# Sequence variants of a minibinder against FliJ

The target was the flagellar protein FliJ from Providencia. Its binding site comprised two helical stretches and the strand and loop residues connecting them.

Target sequence: MQNYQTTLTALFALKKRRETRLRSILTQLNQQISEQIQVNESLMKLREELCEQWKHYGSHEQLLTPSAIREYRTTLTNYYLQDQAILQKSSMAKRIYSELQIEKEQQLSLLQENIIEQEKLKLLME

Starting binder, 63 residues: DDEFFKGKRASVFEGLERYLEELIKKGIITDDDIEFYKILKALMERFGIKVSEFLKEKLDKYQ

Computed backbone of the complex, before any changes:
């Protein structure tokens, strides 16, 4: 009787320590997910700002000269390259976000299993 | 070359279309010019800016 109750108490304590670790991991994952949301939001804001700068530049009037045309070509190419860089960074951030969500789902499943096993132990310890 | 630029004012987009017109009219358009105008069209499409029918029509000839 004493060894059986001592064993159950030890098992319950192990499950409680694992629960604490799993909740700590989930807290870290939620913080990392929030950081990636902020990265994506900042990239979308940068892209909106780039679009407005380009529209403003495109509407700007000046005297047409061969040097002005060369400047137009250079400036428009730079806008294109900047947009490509933003899109590449956004794609990376979206991939990282998706990986974090998958890991979070796995850790939530482990936490749920751990809680079910704790409830089973509680019933046996009654 | 200097003559069709002399004394004219235009927006950047308008000026680039006039320049394309002159390159085609004089038959001096290069592969570099075509590449540039394809980039311009692509950026307009990405940002949801209406691409002029002139630009669409002229670039389709060089596909």
């Amino acid at each position: 009787m004493q060894n059986y109750q001592t064993t159950l108490t030890a098992l319950f304590a192990l499950k409680k320590r694992r629960e604490t670790r799993l909740r700590s991991i989930l807290t870290q994952l939620n913080q990392q997910i929030s950081e990636q949301i902020q990265v994506n939001e900042s990239l979308m804001k940068l892209r909106e700002e780039l679009c407005e700068q380009w529209k403003h530049y495109g509407s700007h009037e000046q005297l047409l000269t061969p040097s002005a045309i060369r400047e137009y070509r250079t400036t428009l190419t730079n806008y294109y390259l900047q947009d490509q860089a933003i899109l590449q960074k956004s794609s990376m951030a979206k991939r990282i976000y998706s990986e974090l969500q998958i890991e979070k789902e796995q850790q939530l499943s482990l936490l749920q299993e751990n809680i079910i096993e704790q409830e089973k132990l509680k019933l046996l310890m009654e | 070359d200097d003559e069709f630029f002399k004394g004219k004012r235009a927006s950047v987009f308008e000026g680039l279309e006039r320049y394309l017109e002159e390159l085609i009219k004089k038959g001096i358009i290069t592969d570099d010019d075509i590449e540039f105008y394809k980039i311009l069209k692509a950026l307009m499409e990405r940002f949801g800016i209406k691409v002029s029918e002139f630009l669409k029509e002229k670039l389709d000839k060089y596909q």

All structures and binding outcomes described here were predicted computationally, and none was measured.

In the starting model, the binder's N-terminal loop and short strand lay along the target's connecting segment, pairing backbones with Q62 and L64. The binder's first helix began against target G58, and its second ran across target R73, L76, Y80 and W54. Each trial edited the running best binder and was compared with it.

## 1. A42D

The edit A42D left the modelled interaction about as strong as before. In the binder's second helix, alanine had only grazed target Y80, whereas aspartate rested against it and formed a hydrogen bond. Binder L40 also reached target W54. The cost of partly burying a charge may have offset these gains, and the edit was not kept.

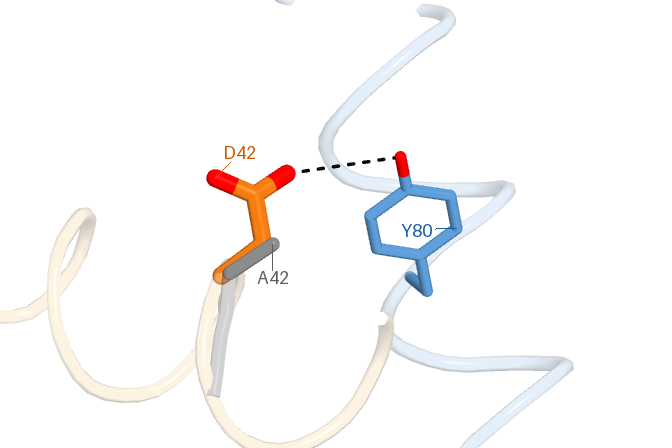
A42D beside target Y80, with the old side chain gray, the new one orange and the target blue. In every panel, a dashed line is a polar contact in that particular model; only those that persist from model to model count as bonds in the text.

## 2. V12K+D33E

For V12K+D33E, the predicted effect was negative. At the start of the first helix, lysine preserved valine's contacts and added a hydrogen bond to the backbone of target Y57. In the second helix, however, the longer glutamate lost aspartate's salt bridge with target R73. That loss is a plausible cause, although neither edit was tested alone.

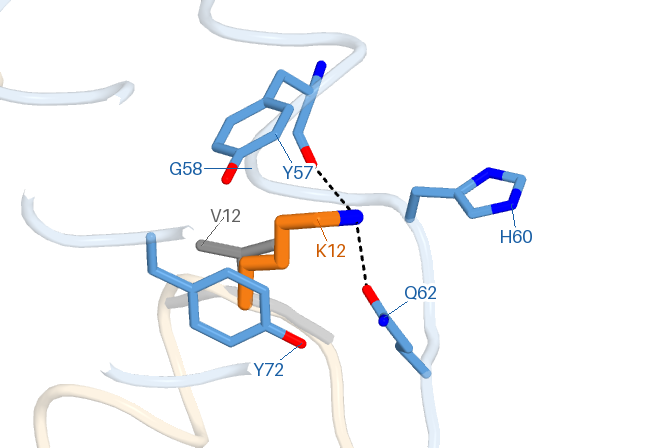
V12K among target Y57, G58, H60 and Y72.

## 3. K8V+F36W

With K8V+F36W, the modelled interaction became much weaker. Binder K8 had made a backbone hydrogen bond with target L64, and binder F36 had lain against target R73 and L76. The variant could not be placed reliably, so distortion of the loop by branched valine and crowding by tryptophan both remain conjectures.

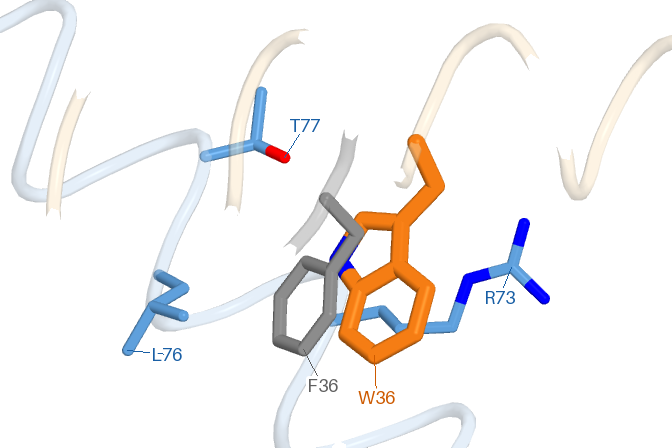
F36W with target R73, L76 and T77.

## 4. L43K

L43K had a strongly negative predicted effect. Leucine had projected from the second helix into the aromatic group of target W54, Y79 and Y80, and no dependable binding arrangement emerged with lysine. A charged amine was probably poorly accommodated among these rings.

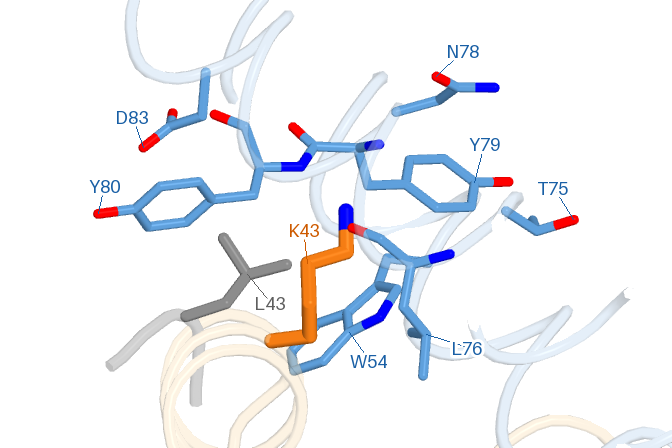
L43K laid onto the earlier design's pose, near target W54, L76, Y79 and Y80.

## 5. Y19V+R46Q

The pair Y19V+R46Q greatly weakened the modelled interaction. Binder Y19 had contacted target I69, while binder R46 had hydrogen-bonded to target Y80, touched L87 and formed a salt bridge with D83. Valine has less reach and glutamine lacks the charge, but the variant's placement was uncertain and their contributions could not be separated.

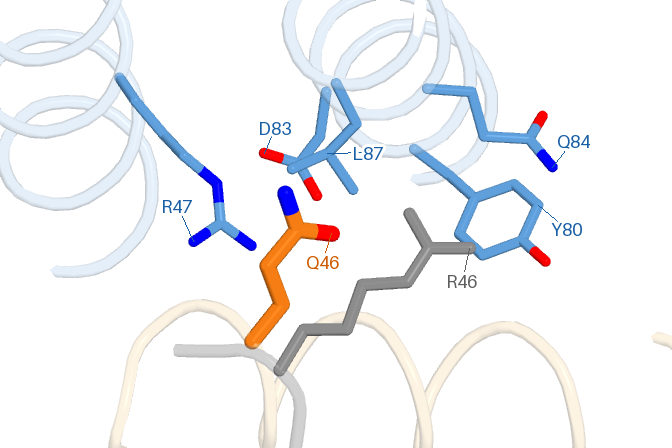
R46Q superimposed on the earlier design's pose, with target Y80, D83 and L87.

## 6. V12S+Y19N

The predicted effect of V12S+Y19N was roughly neutral. Both first-helix positions kept their partners, including the backbone bonds from position 12 to target G58 and H60. Serine added a hydrogen bond to the backbone of target Y57, and asparagine added one to target R73. New polar bonds may have balanced reduced hydrophobic surface, and the starting design remained the running best.

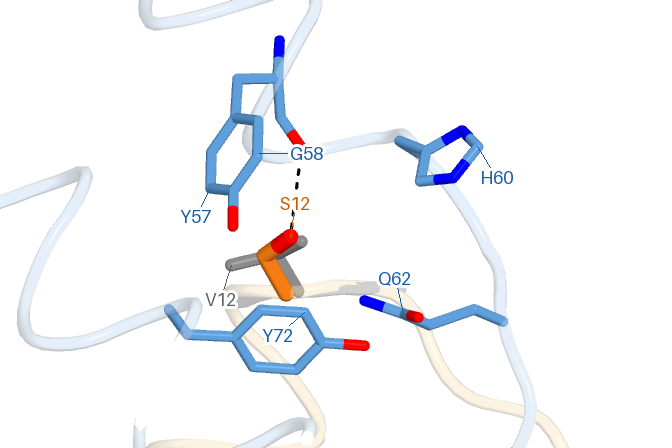
V12S alongside target Y57, G58, H60 and Y72.

## 7. L40V

L40V made little difference to the modelled interaction and was not retained. Shortening this second-helix side chain nearly removed its contact with target L76. That contact appeared dispensable, perhaps because binder F36 also covered the same leucine.

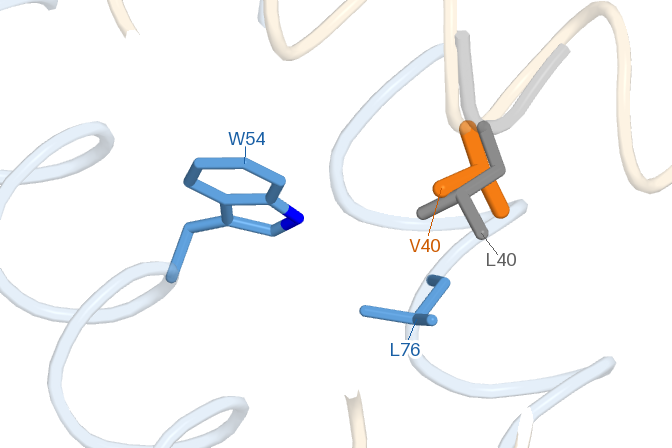
L40V near target W54 and L76.

## 8. K8R

After K8R, the modelled interaction was essentially unchanged. Arginine preserved the loop's backbone hydrogen bond with target L64 and also leaned against that residue. One long, positively charged side chain apparently served as well as another, so lysine stayed.

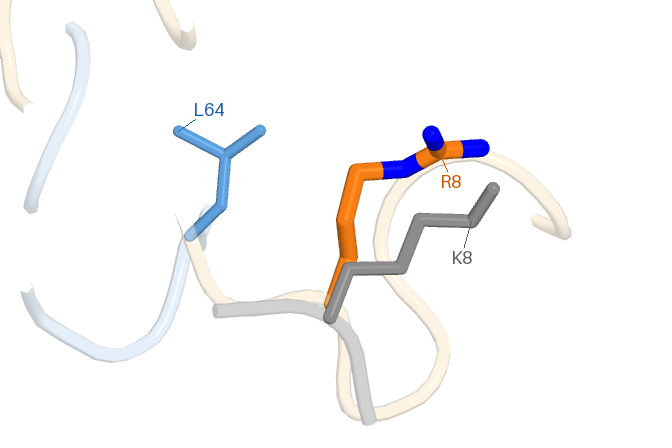
K8R next to target L64.

## 9. K8M

For K8M, the predicted effect was large and negative. The binder shifted, and methionine only brushed target G58, without the backbone bond to L64. Binder R9 lost target Q62 and L63, and binder F5 lost target T65. Since arginine had been tolerated, a charged or strongly polar side chain here may help keep the loop and strand aligned.

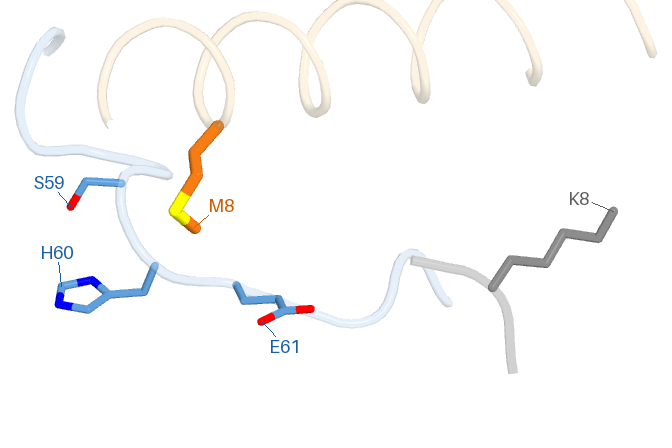
K8M with target S59, H60 and E61, the old binder laid onto the new pose.

## 10. D2M+D33P

The modelled interaction weakened sharply with D2M+D33P. Binder D2 had scarcely reached target P66, whereas binder D33 had formed the salt bridge with target R73. The variant had no trustworthy pose. Proline removes the charge and can disturb a helix, making it a chemical suspect, though this trial alone could not apportion the loss.

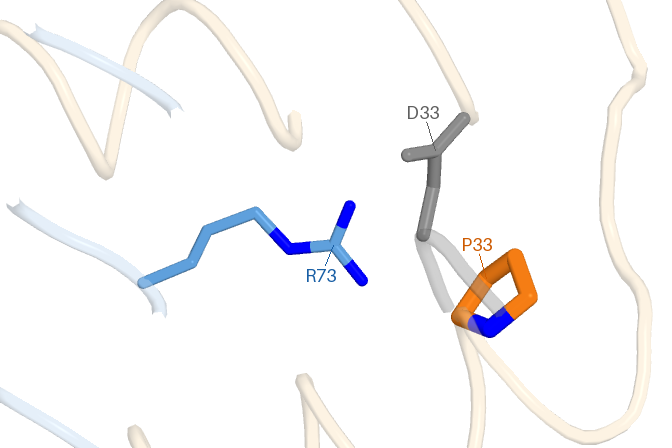
D33P beside target R73.

## 11. D2M

On its own, D2M had a positive predicted effect and became part of the running best. Methionine in the N-terminal loop settled against target P66, whose nonpolar ring presumably suited it better than aspartate. Binder R46 gained a hydrogen bond to target Y79, while binder F5 and S11 lost contact with target T65 and S59, respectively. The result implicated D33P in the preceding loss.

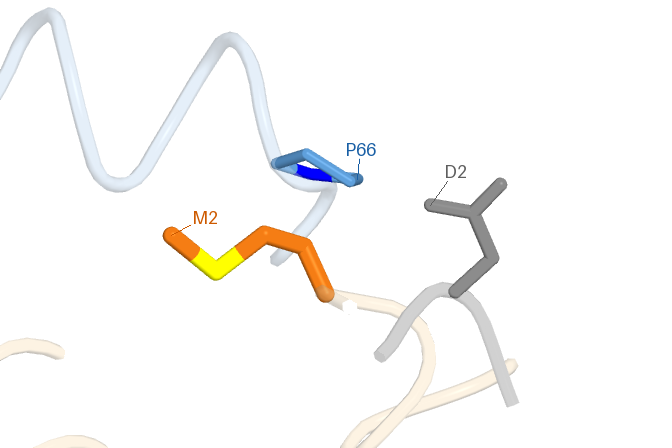
D2M at target P66, with the old binder superimposed on the new pose.

## 12. F47M

Adding F47M strengthened the modelled interaction, and the running best now carried D2M+F47M. At the end of the second helix, phenylalanine had contacted target C51, W54, K55 and Y79; methionine kept only W54 and K55. Elsewhere, binder V12 regained its backbone bond to target H60, and binder E14 no longer lay near the like-charged target E61. Although some other hydrogen bonds were lost, a flexible, less bulky side chain may have let the binder seat more comfortably.

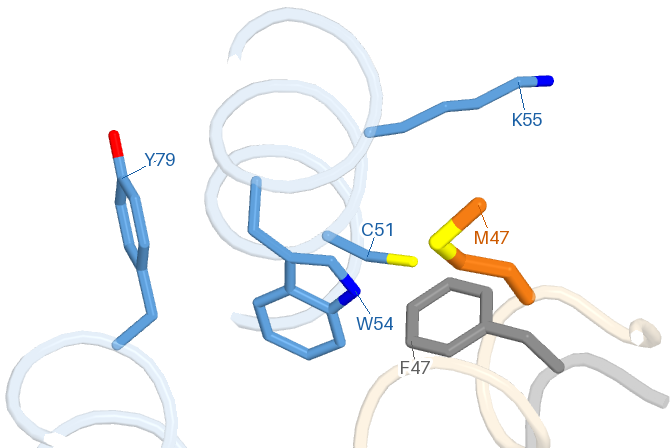
F47M among target C51, W54, K55 and Y79.

## 13. A42M

A42M made the modelled interaction far weaker. Like alanine in the running best, methionine lay against target Y80, and it found no additional partner. Amid gains elsewhere, binder F13, L16 and I39 lost target L76, I69 and T77, respectively. The local contact did not explain the outcome, which may have reflected this wider rearrangement.

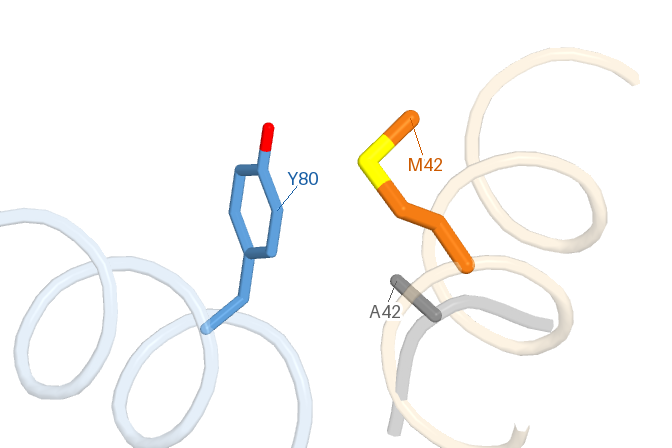
A42M next to target Y80.

## 14. F5S

The predicted effect of F5S was strongly negative. This loop phenylalanine had covered target L64, T65, P66 and I69, whereas serine merely skimmed L64 and P66. Binder F4 moved onto part of the patch but evidently did not compensate, suggesting a need for a large hydrophobic group at position 5.

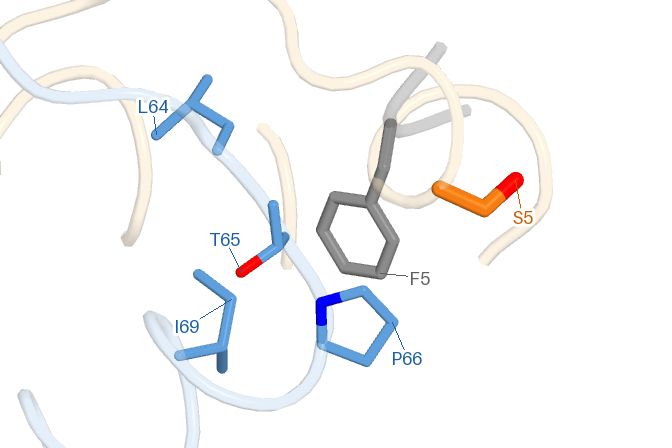
F5S with target L64, T65, P66 and I69.

## 15. L43W

With L43W, the modelled interaction became substantially weaker. Tryptophan kept target W54 and Y80 and reached L50, Y79 and D83, but gave up leucine's contact with L76 and its backbone hydrogen bond to W54. Binder I39 and A42 also lost target T77 and Y80, respectively. The larger ring probably displaced the neighbouring helix surface.

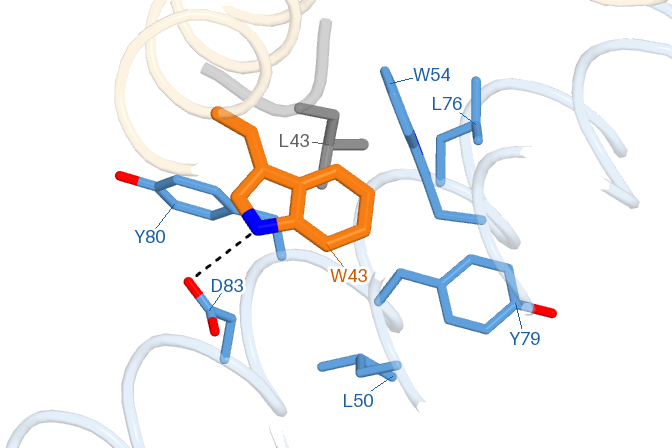
L43W among target L50, W54, L76, Y79, Y80 and D83.

## 16. F13V+R46E

Combining F13V+R46E produced a large negative predicted effect. In the first helix, valine retained target G58 but lost phenylalanine's reach to W54 and L76. Binder R46 had by now formed a salt bridge with target E48 while lying near the like-charged R47. Glutamate instead paired with target R47 but approached the acidic D83. Lost aromatic packing, new repulsion or both could have been responsible.

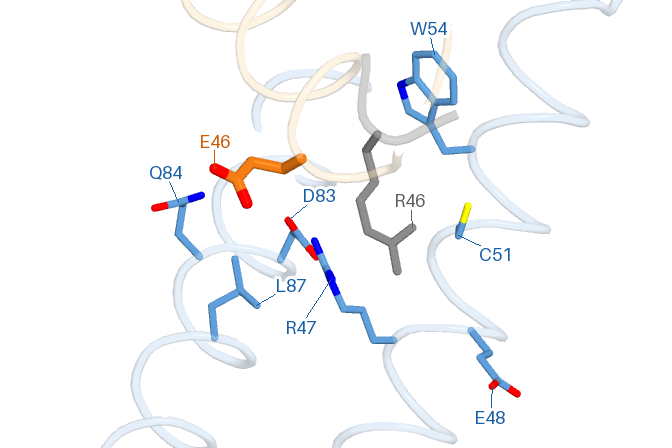
R46E with target R47, E48, W54 and D83.

## 17. A42Y+M47A

The modelled interaction grew stronger with A42Y+M47A, and both edits were kept. Tyrosine maintained alanine's contact with target Y80, extended to D83 and hydrogen-bonded to target R47 and D83. At binder position 47, alanine retained target K55 but relinquished W54. A ring tipped with a hydroxyl may suit this aromatic and charged surface, and alanine may have eased the fit, but neither edit was isolated.

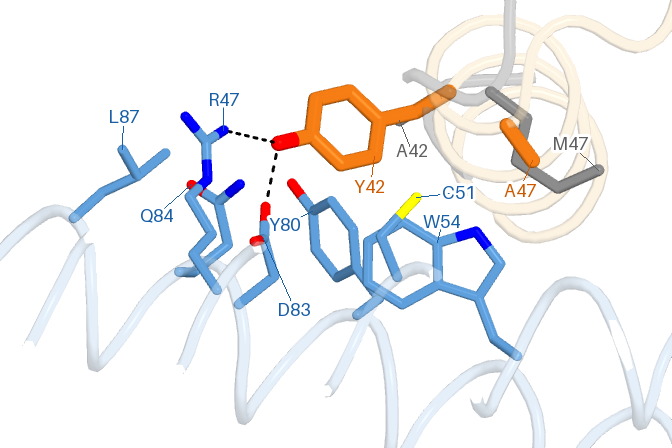
A42Y+M47A with target R47, W54, Y80 and D83.

## The preferred design and its interface

The overall best design was D2M+A42Y+F47A relative to the start. Its interface was confidently predicted, and its modelled interaction was far stronger than that of the starting binder.

Final sequence: DMEFFKGKRASVFEGLERYLEELIKKGIITDDDIEFYKILKYLMERAGIKVSEFLKEKLDKYQ

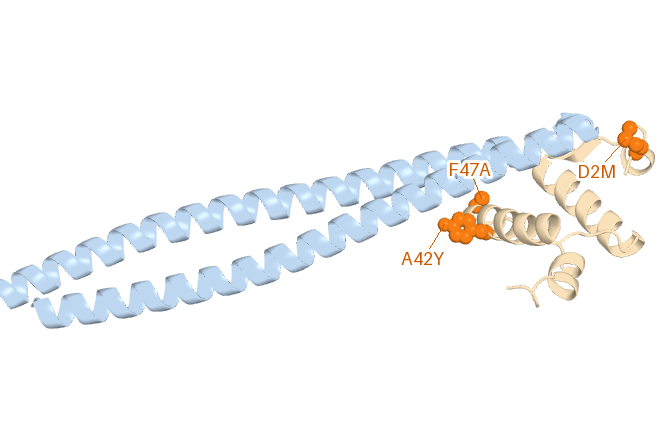
The final complex, with the target pale blue, the binder pale orange and side chains differing from the start as orange spheres.

Along the target's connecting segment, the predictions favored hydrophobic cover combined with backbone pairing. Binder M2 and F5 covered the patch around target P66, while binder positions 8, 10, 12 and 13 supplied backbone hydrogen bonds. Position 8 accepted lysine or arginine.

Across the target's helices, they favored a medium-sized hydrophobic residue, leucine, at binder position 43, together with tyrosine at 42 and something smaller than phenylalanine at 47. They also supported retaining the binder's aromatic F13 and F36, acidic D33 and basic R46, although that evidence came only from paired edits. Binder positions 12 and 19 jointly tolerated small polar residues, and position 40 tolerated valine.

The changes to avoid, according to the predictions, were a small polar residue at binder position 5, methionine at 8 or 42, lysine or tryptophan at 43, and probably proline at 33. Additional contacts were not sufficient in themselves: the favored side chains fitted their own patch of FliJ while leaving the rest of the interface seated.